# Interface edits in a nanobody modelled against ribosomal protein uL23

Target, large ribosomal subunit protein uL23 from Thermoprotei: MSVIRRFVLTEKALMLAEKENKITIIVDRSATKGVIKEQVEKLYGVKVEKVNTLITSRGEKKAIVKLAKENNAFDLLSRLGLL

Starting nanobody (VHH): QVQLVESGGGLVQAGGSLRLSCAASGFTSSNYILHWYRQAPGKEREWVAAIIISSDSTHYADSVKGRFTISRDNAKNTVYLQMNSLKPEDTAVYYCNVLLFYNGRPAEKYWGQGTQVTVSS

Here is the predicted structure of the unmutated complex.
Amino acid sequence: MSVIRRFVLTEKALMLAEKENKITIIVDRSATKGVIKEQVEKLYGVKVEKVNTLITSRGEKKAIVKLAKENNAFDLLSRLGLL
Amino acid sequence: QVQLVESGGGLVQAGGSLRLSCAASGFTSSNYILHWYRQAPGKEREWVAAIIISSDSTHYADSVKGRFTISRDNAKNTVYLQMNSLKPEDTAVYYCNVLLFYNGRPAEKYWGQGTQVTVSS
């Protein structure tokens, strides 16, 4: 079962994708960085360099996932039809 | 009412060039992303290229890098797709798509009706 609930596609999230090669997702509160990395890699066919998580003011777990340089975050979001 | 109108499609021989246009109207925001997609018969719609209007940053699918270039005329609210070195596999209906942002959040997507590009060998 996937821990990924949805993508965050705000202007700030898109700036991170373009400028820092990062995607922003909302995940289950219980999801660990290791599980998030594995699922992003498996589901989207990319390599993940780093995962940072935080809890938002609304109580959701947000993950900021940096992709390896051979992958492009903006292009991934576009290929997935999210943009 | 938002409208996207593609034009510039046609029949061209392999190795040739075409320039597609996407004229956008019916909205006042300058904060949007414009994508080009294409769909060949019997295939799923495929992302081709994008421009982020606020930064003029452009992005391309690997299959078209080096051959296609996106540009715009902000005064006319028109985005162009210059397609060079065309191949038969570029044959498809080409669509433009706009994702508008409101208060920093994605709001609505709009699709044009498409323009046919046919590349003969």
């Amino acid at each position: 079962m996937s821990v990924i609930r949805r993508f965050v596609l705000t202007e700030k999230a898109l700036m991170l994708a373009e400028k820092e090669n990062k995607i922003t997702i909302i995940v289950d509160r219980s999801a660990t960085k290791g599980v998030i990395k594995e699922q992003v890699e498996k589901l989207y066919g990319v390599k993940v360099e780093k995962v940072n998580t935080l809890i938002t003011s609304r109580g959701e777990k947000k993950a900021i996932v940096k992709l390896a340089k051979e992958n492009n975050a903006f292009d991934l979001l576009s290929r997935l039809g999210l943009l | 009412q938002v409208q996207l109108v593609e034009s510039g499609g046609g029949l061209v021989q392999a190795g040739g060039s075409l320039r597609l246009s996407c004229a956008a109207s019916g909205f006042t925001s300058s904060n949007y992303i414009l994508h080009w997609y294409r769909q060949a018969p019997g295939k799923e719609r495929e992302w081709v290229a994008a421009i982020i209007i606020s930064s003029d940053s452009t992005h391309y699918a690997d299959s078209v890098k080096g051959r296609f270039t996106i540009s715009r005329d902000n005064a006319k609210n028109t985005v162009y797709l210059q397609m060079n070195s065309l191949k038969p596999e570029d044959t498809a209906v080409y669509y433009c798509n706009v994702l508008l942002f409101y208060n920093g959040r994605p709001a609505e997507k709009y699709w044009g009706q498409g323009t046919q590009v046919t590349v003969s060998s």

Residues are numbered sequentially along each chain, without an antibody numbering scheme. The target site includes the helical residues Glu11, Leu14, Glu18, Phe74, Asp75, Ser78 and Arg79, and a loop running from Gly81 to the C-terminal Leu83. The nanobody meets it with all three CDRs and the framework residues Tyr37 and Trp47.

All structures and effects on binding here are computed, not measured. Each step edits the binder and compares the variant with the parent sequence, the best design up to that point.

## Step 1: S57Y and R105Y

Tyrosine replaces both CDR2 Ser57, which hydrogen-bonds to target Glu18, and CDR3 Arg105, which grazes target Thr10. The variant's predicted engagement with the target fades sharply. No reliable pose emerges. A large ring may not fit where serine's short hydroxyl meets Glu18, but either edit could be responsible.

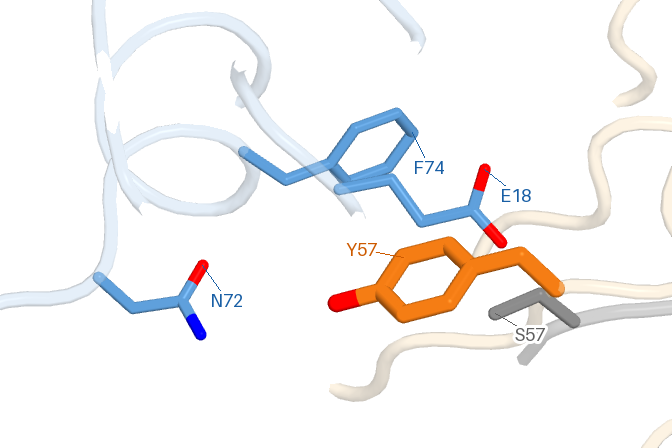
S57Y with target Glu18, Asn72 and Phe74; close-ups show the old side chain in gray, the new one in orange and target residues in blue. Only one of the repeated predictions is pictured each time, with dashes for its possible hydrogen bonds; the text counts only contacts that most of the models share.

## Step 2: S55D and G104S

CDR2 Ser55 lies at the edge of target Glu18, and CDR3 Gly104 makes a backbone-to-backbone hydrogen bond with target Glu11. Swap in S55D and G104S, and the nanobody is predicted to be a much weaker binder. Its placement becomes uncertain. Aspartate may repel Glu18, and serine may disfavor a loop conformation open to glycine.

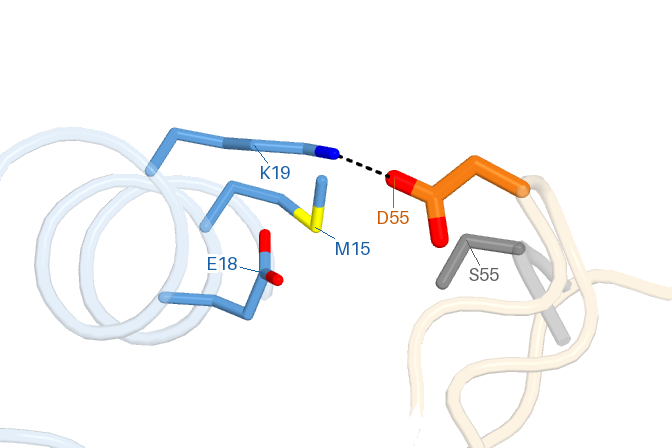
S55D with target Met15, Glu18 and Lys19.

## Step 3: N31Y and P106G

CDR1 Asn31 hydrogen-bonds to target Glu11, and CDR3 Pro106 rests against target Leu9. With N31Y and P106G, modelled binding suffers. Tyr31 lies against Glu11 without the hydrogen bond, and Gly106 makes no lasting contact. The bonds from binder His59 to target Glu18 and binder Gly104 to target Glu11 also disappear. Poorer polar pairing with the glutamates is a plausible cause.

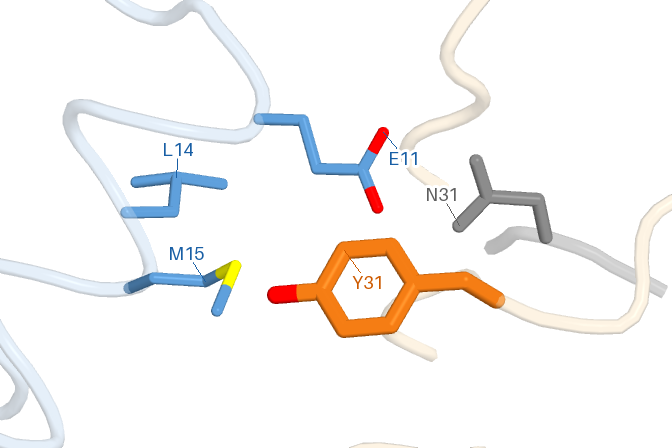
N31Y with target Glu11, Leu14 and Met15.

## Step 4: S57P and G104L

These edits alter Ser57, bonded to target Glu18, and Gly104, bonded to the backbone of target Glu11. The predicted affinity is compromised. The complex cannot be modelled with confidence. Proline removes a hydroxyl and constrains CDR2, while leucine may strain CDR3.

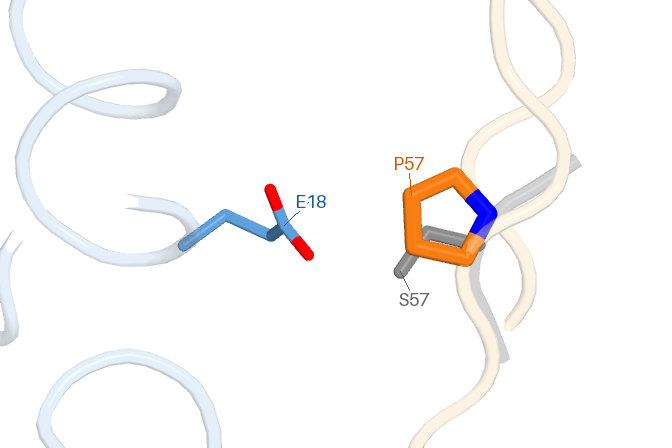
S57P with target Glu18.

## Step 5: L99D and P106V

In CDR3, Leu99 lies against target Leu83 and Pro106 against target Leu9. The L99D/P106V variant's engagement with the target is expected to fall steeply. No dependable binding mode is found. Placing a carboxylate against a leucine is probably costly, although the valine may contribute.

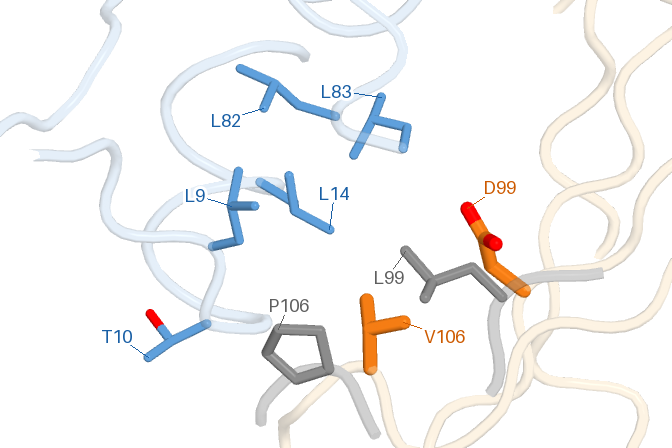
L99D and P106V with target Leu9, Thr10, Leu14, Leu82 and Leu83.

## Step 6: I33L and S57T

CDR1 Ile33 contacts target Leu14 and Phe74, while Ser57 bonds to target Glu18. Swap in I33L and S57T, and the nanobody is predicted to bind about as well as the parent sequence.

Leu33 keeps both contacts and reaches target Leu83. Thr57 keeps the hydrogen bond and also leans on Glu18. Binder His35 gains a bond to target Ser78, while binder Gly104 and Pro106 lose hold of target Glu11 and Leu9. These conservative edits seem to trade contacts evenly, and the starting design remains the parent sequence.

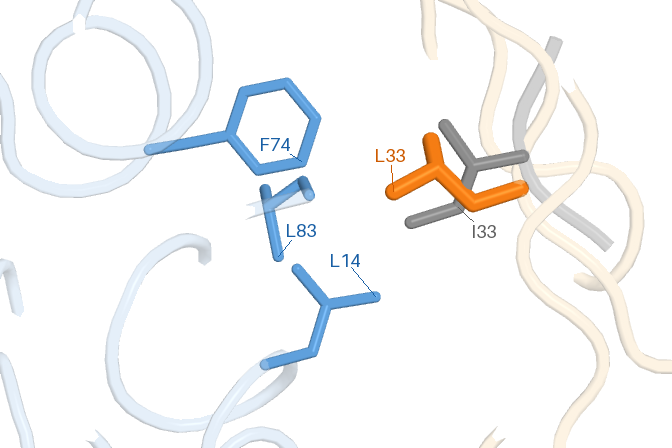
I33L with target Leu14, Phe74 and Leu83.

## Step 7: S57Y and L99R

Tyrosine replaces Ser57, a partner of target Glu18, and arginine replaces Leu99, which touches target Leu83. On this pair, computed binding suffers badly. The pose is unresolved. Both variants with Tyr57 fare poorly, as do both with a charge at binder position 99, so crowding and charge burial are each plausible.

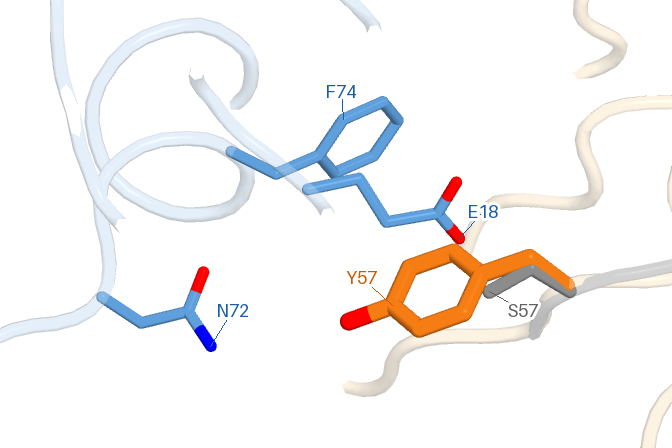
S57Y, laid onto the earlier design's pose, with target Glu18, Asn72 and Phe74.

## Step 8: F101H and G104N

CDR3 Phe101 covers target Glu11 and Leu14, and Gly104 bonds to the Glu11 backbone. For F101H with G104N, predicted affinity declines. No trustworthy pose results. Histidine offers Leu14 a smaller, more polar ring. Serine, leucine and asparagine at binder position 104 all accompany losses, suggesting a need for glycine, though none is tested alone.

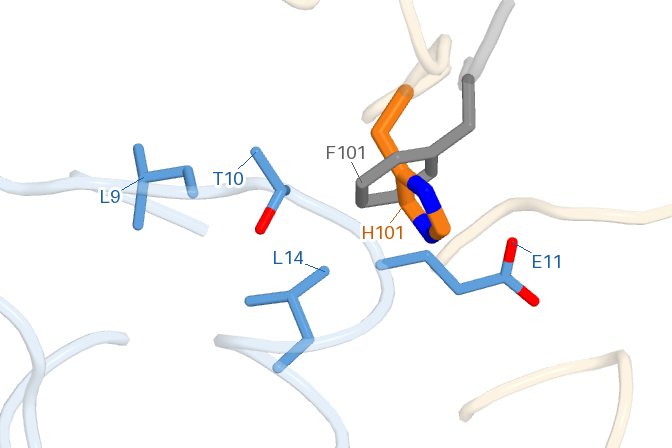
F101H with target Leu9, Thr10, Glu11 and Leu14.

## Step 9: H35K and I52F

CDR1 His35 sits against target Leu83, and CDR2 Ile52 against target Phe74. The H35K/I52F variant's modelled engagement drops markedly. The nanobody has no well-defined position. Lysine brings a charge to a hydrophobic contact, and phenylalanine may overfill the space beside Phe74.

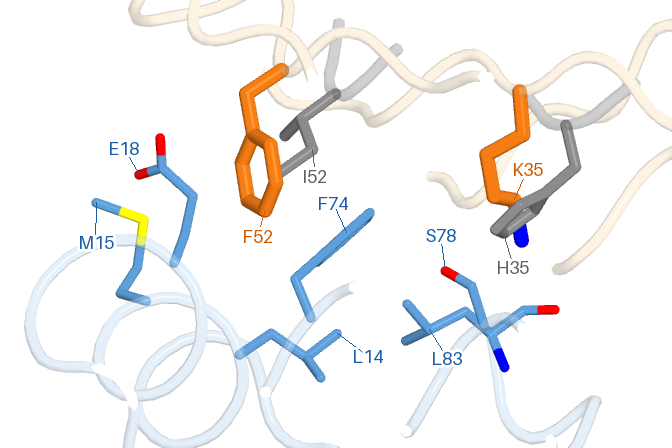
I52F and H35K with target Leu14, Met15, Glu18, Phe74, Ser78 and Leu83.

## Step 10: N31R and L99V

Asn31 hydrogen-bonds to target Glu11, and Leu99 contacts target Leu83. Swap in N31R and L99V, and the nanobody ends up a stronger predicted binder.

Arg31 forms a salt bridge with Glu11, while the shorter Val99 only brushes Leu83. Binder Lys109 gains a hydrogen bond to the backbone of target Leu82. Binder Tyr37 and Gly104 lose their bonds to the target backbone, and Pro106 leaves target Leu9. The charge pair is the likelier source of the gain. Both edits enter the parent sequence.

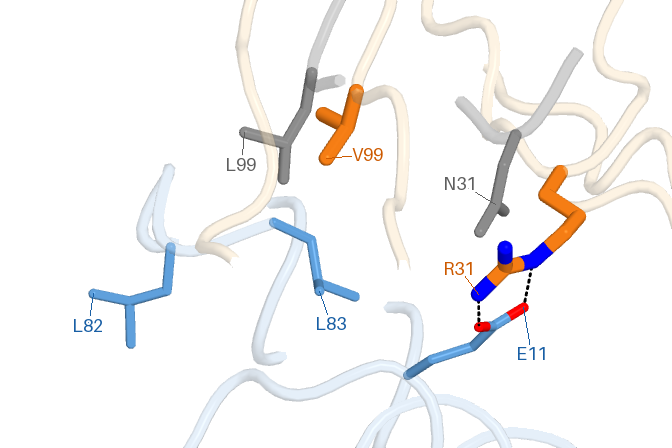
L99V and N31R with target Glu11, Leu82 and Leu83.

## Step 11: R31N and R105E

Arg31, salt-bridged to target Glu11, reverts to asparagine, and Arg105, which has no persistent target contact, becomes glutamate. In the model, binding suffers.

Asn31 makes only a neutral hydrogen bond to Glu11, and Glu105 rests on target Thr10. Binder Gly104 and Pro106 recover their contacts, and binder His35 bonds to the backbone of target Leu83, while binder Ile52 leaves target Glu18 and Lys109 loses its bond to target Leu82. The result is consistent with a valuable salt bridge, so Arg31 stays.

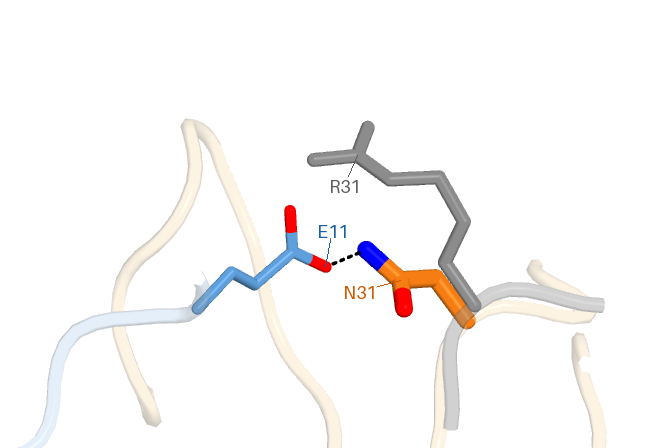
R31N with target Glu11.

## Step 12: I33Y and R105E

Ile33 lies against target Leu14 and Phe74, and Arg105 has no regular partner on the target. For I33Y with R105E, predicted affinity is improved.

Tyr33 spans target Leu14, Glu18, Phe74 and Leu83 and hydrogen-bonds to Glu18, while Glu105 only skims target Thr10 and Glu11. Binder His35 bonds to target Ser78, Tyr37 regains the backbone of target Leu83, and His59 settles against target Asp75. Binder Ser57 and Lys109 lose their bonds to target Glu18 and Leu82.

Tyrosine appears well suited here, offering a ring to the hydrophobic patch and a hydroxyl to its acidic rim, though Glu105 may also help. Both edits are carried forward.

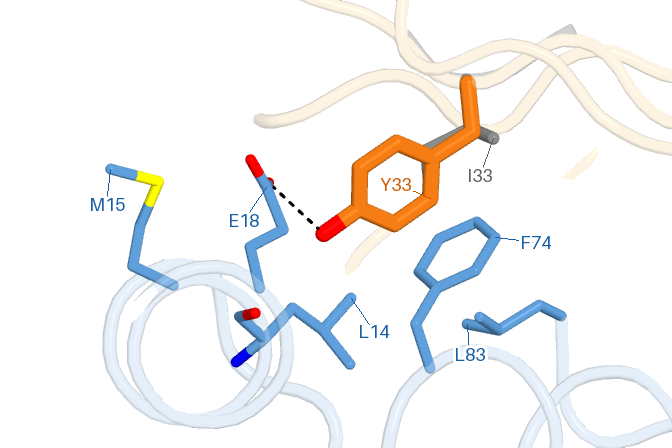
I33Y with target Leu14, Met15, Glu18, Phe74 and Leu83.

## Step 13: I52L and N103Y

Ile52 contacts target Glu18 and Phe74, and CDR3 Asn103 lightly touches target Glu11. The I52L/N103Y variant's predicted engagement fades sharply. No convincing pose is obtained. Together with I52F, this hints that isoleucine's shape matters, but the bulky Tyr103 could equally disturb CDR3.

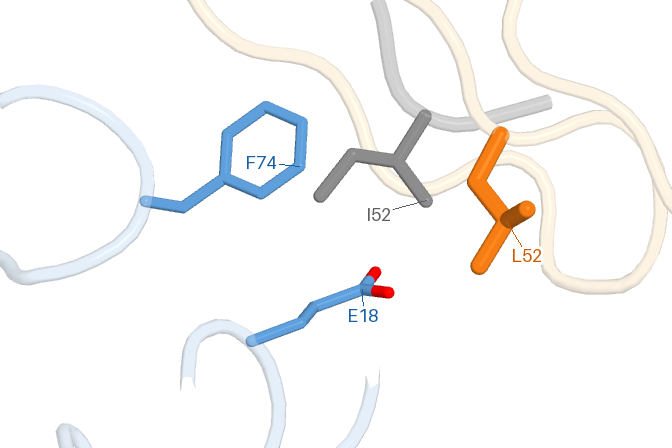
I52L with target Glu18 and Phe74.

## Step 14: Y33I and Y102E

Tyr33 covers the target's hydrophobic patch and bonds to target Glu18, whereas CDR3 Tyr102 makes no sustained contact. Swap in Y33I and Y102E, and the nanobody is expected to bind far more weakly.

Ile33 touches only target Phe74, and Glu102 finds no partner. Binder His35 and Tyr37 lose their hydrogen bonds and Ile52 leaves target Glu18, although binder Ser57 and Pro106 regain contacts. This supports a central role for Tyr33, without excluding an indirect cost from Glu102.

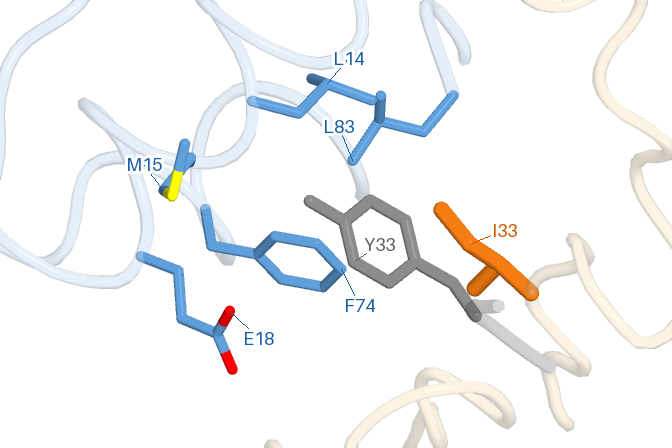
Y33I with target Leu14, Met15, Glu18, Phe74 and Leu83.

## Step 15: H35V and S54R

His35 bonds to target Ser78 and rests on target Leu83, while CDR2 Ser54 grazes target Glu18. With H35V and S54R, computed binding suffers heavily.

Val35 holds no target contact, and Arg54 forms a salt bridge with target Glu11. Binder Tyr33 leaves target Glu18, which Ser57 bonds to again, and binder Trp47 shifts from target Arg79 toward Phe74 and Asp75. The added salt bridge apparently cannot offset the lost histidine contacts, and may itself pull the interface out of register.

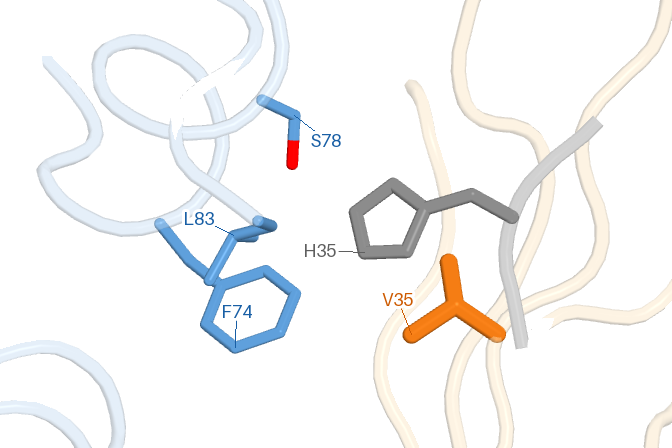
H35V with target Phe74, Ser78 and Leu83.

## Step 16: H59D and K109L

CDR2 His59 contacts target Phe74 and bonds to target Asp75. CDR3 Lys109 bonds to the backbone of target Gly81 and lies along target Leu83. For H59D with K109L, predicted affinity is severely compromised. The binding geometry is indeterminate. Asp59 would face another aspartate, and a leucine side chain cannot donate lysine's hydrogen bond.

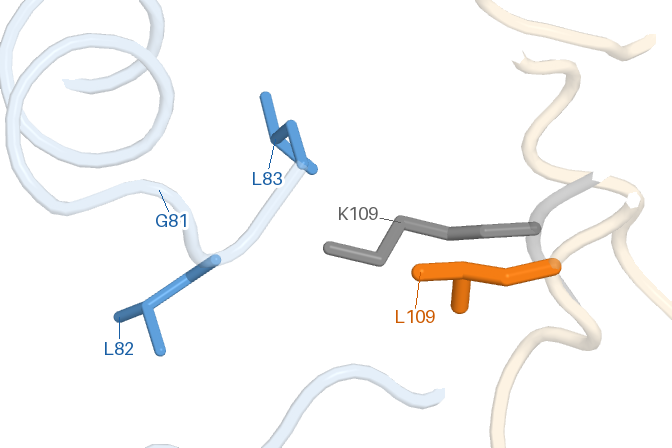
K109L with target Gly81, Leu82 and Leu83.

## Step 17: V99L and P106A

In the current parent sequence, Val99 contacts target Leu83, and Pro106 just reaches target Leu9 and Thr10. The V99L/P106A variant's predicted engagement intensifies.

Leu99 still lies against Leu83, Ala106 makes no stable contact, and binder His35 now presses on target Phe74 and Ser78. The longer leucine may fill the interface better, or alanine may let CDR3 settle, but the contacts do not decide between these. Both edits are kept.

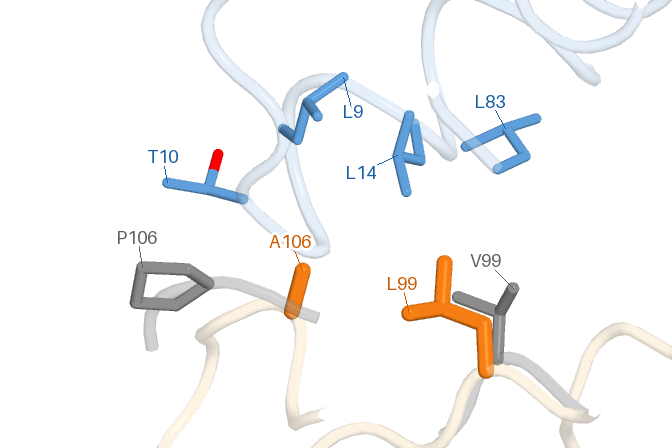
V99L and P106A with target Leu9, Thr10, Leu14 and Leu83.

## Final design

The step 17 variant is the best overall, with a confidently modelled interface and far better predicted binding than the start. It carries N31R, I33Y, R105E and P106A, with Leu99 restored.

Final sequence: QVQLVESGGGLVQAGGSLRLSCAASGFTSSRYYLHWYRQAPGKEREWVAAIIISSDSTHYADSVKGRFTISRDNAKNTVYLQMNSLKPEDTAVYYCNVLLFYNGEAAEKYWGQGTQVTVSS

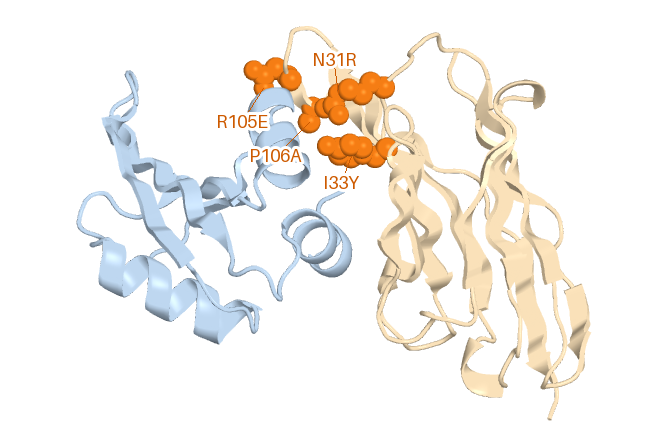
The final complex, with the target in pale blue, the binder in pale orange and side chains that differ from the start as orange spheres.

## What the target wants from a binder

The predictions favor close hydrophobic cover of target Leu14, Phe74 and Leu83, with polar partners around the rim. Because edits come in pairs, individual preferences remain inferences.

Binder Tyr33 spans that patch and bonds to target Glu18, while binder Arg31 forms salt bridges with both Glu11 and Glu18 in the final model. Binder Ala50, Ile52, Leu99 and Phe101 supply further nonpolar cover, and Trp47 lies across target Asp75, Ser78 and Arg79. Binder His35 and His59 combine ring packing with hydrogen bonds to target Ser78 and Asp75, respectively. Binder Tyr37 and Lys109 hold the target's C-terminal backbone.

The predictions disfavor a charge at binder position 99, acids facing target Glu18 or Asp75, tyrosine or proline at binder position 57, and replacement of binder His35, Ile52 or Gly104. Binder positions 105 and 106 appear not to need firm contact with the target.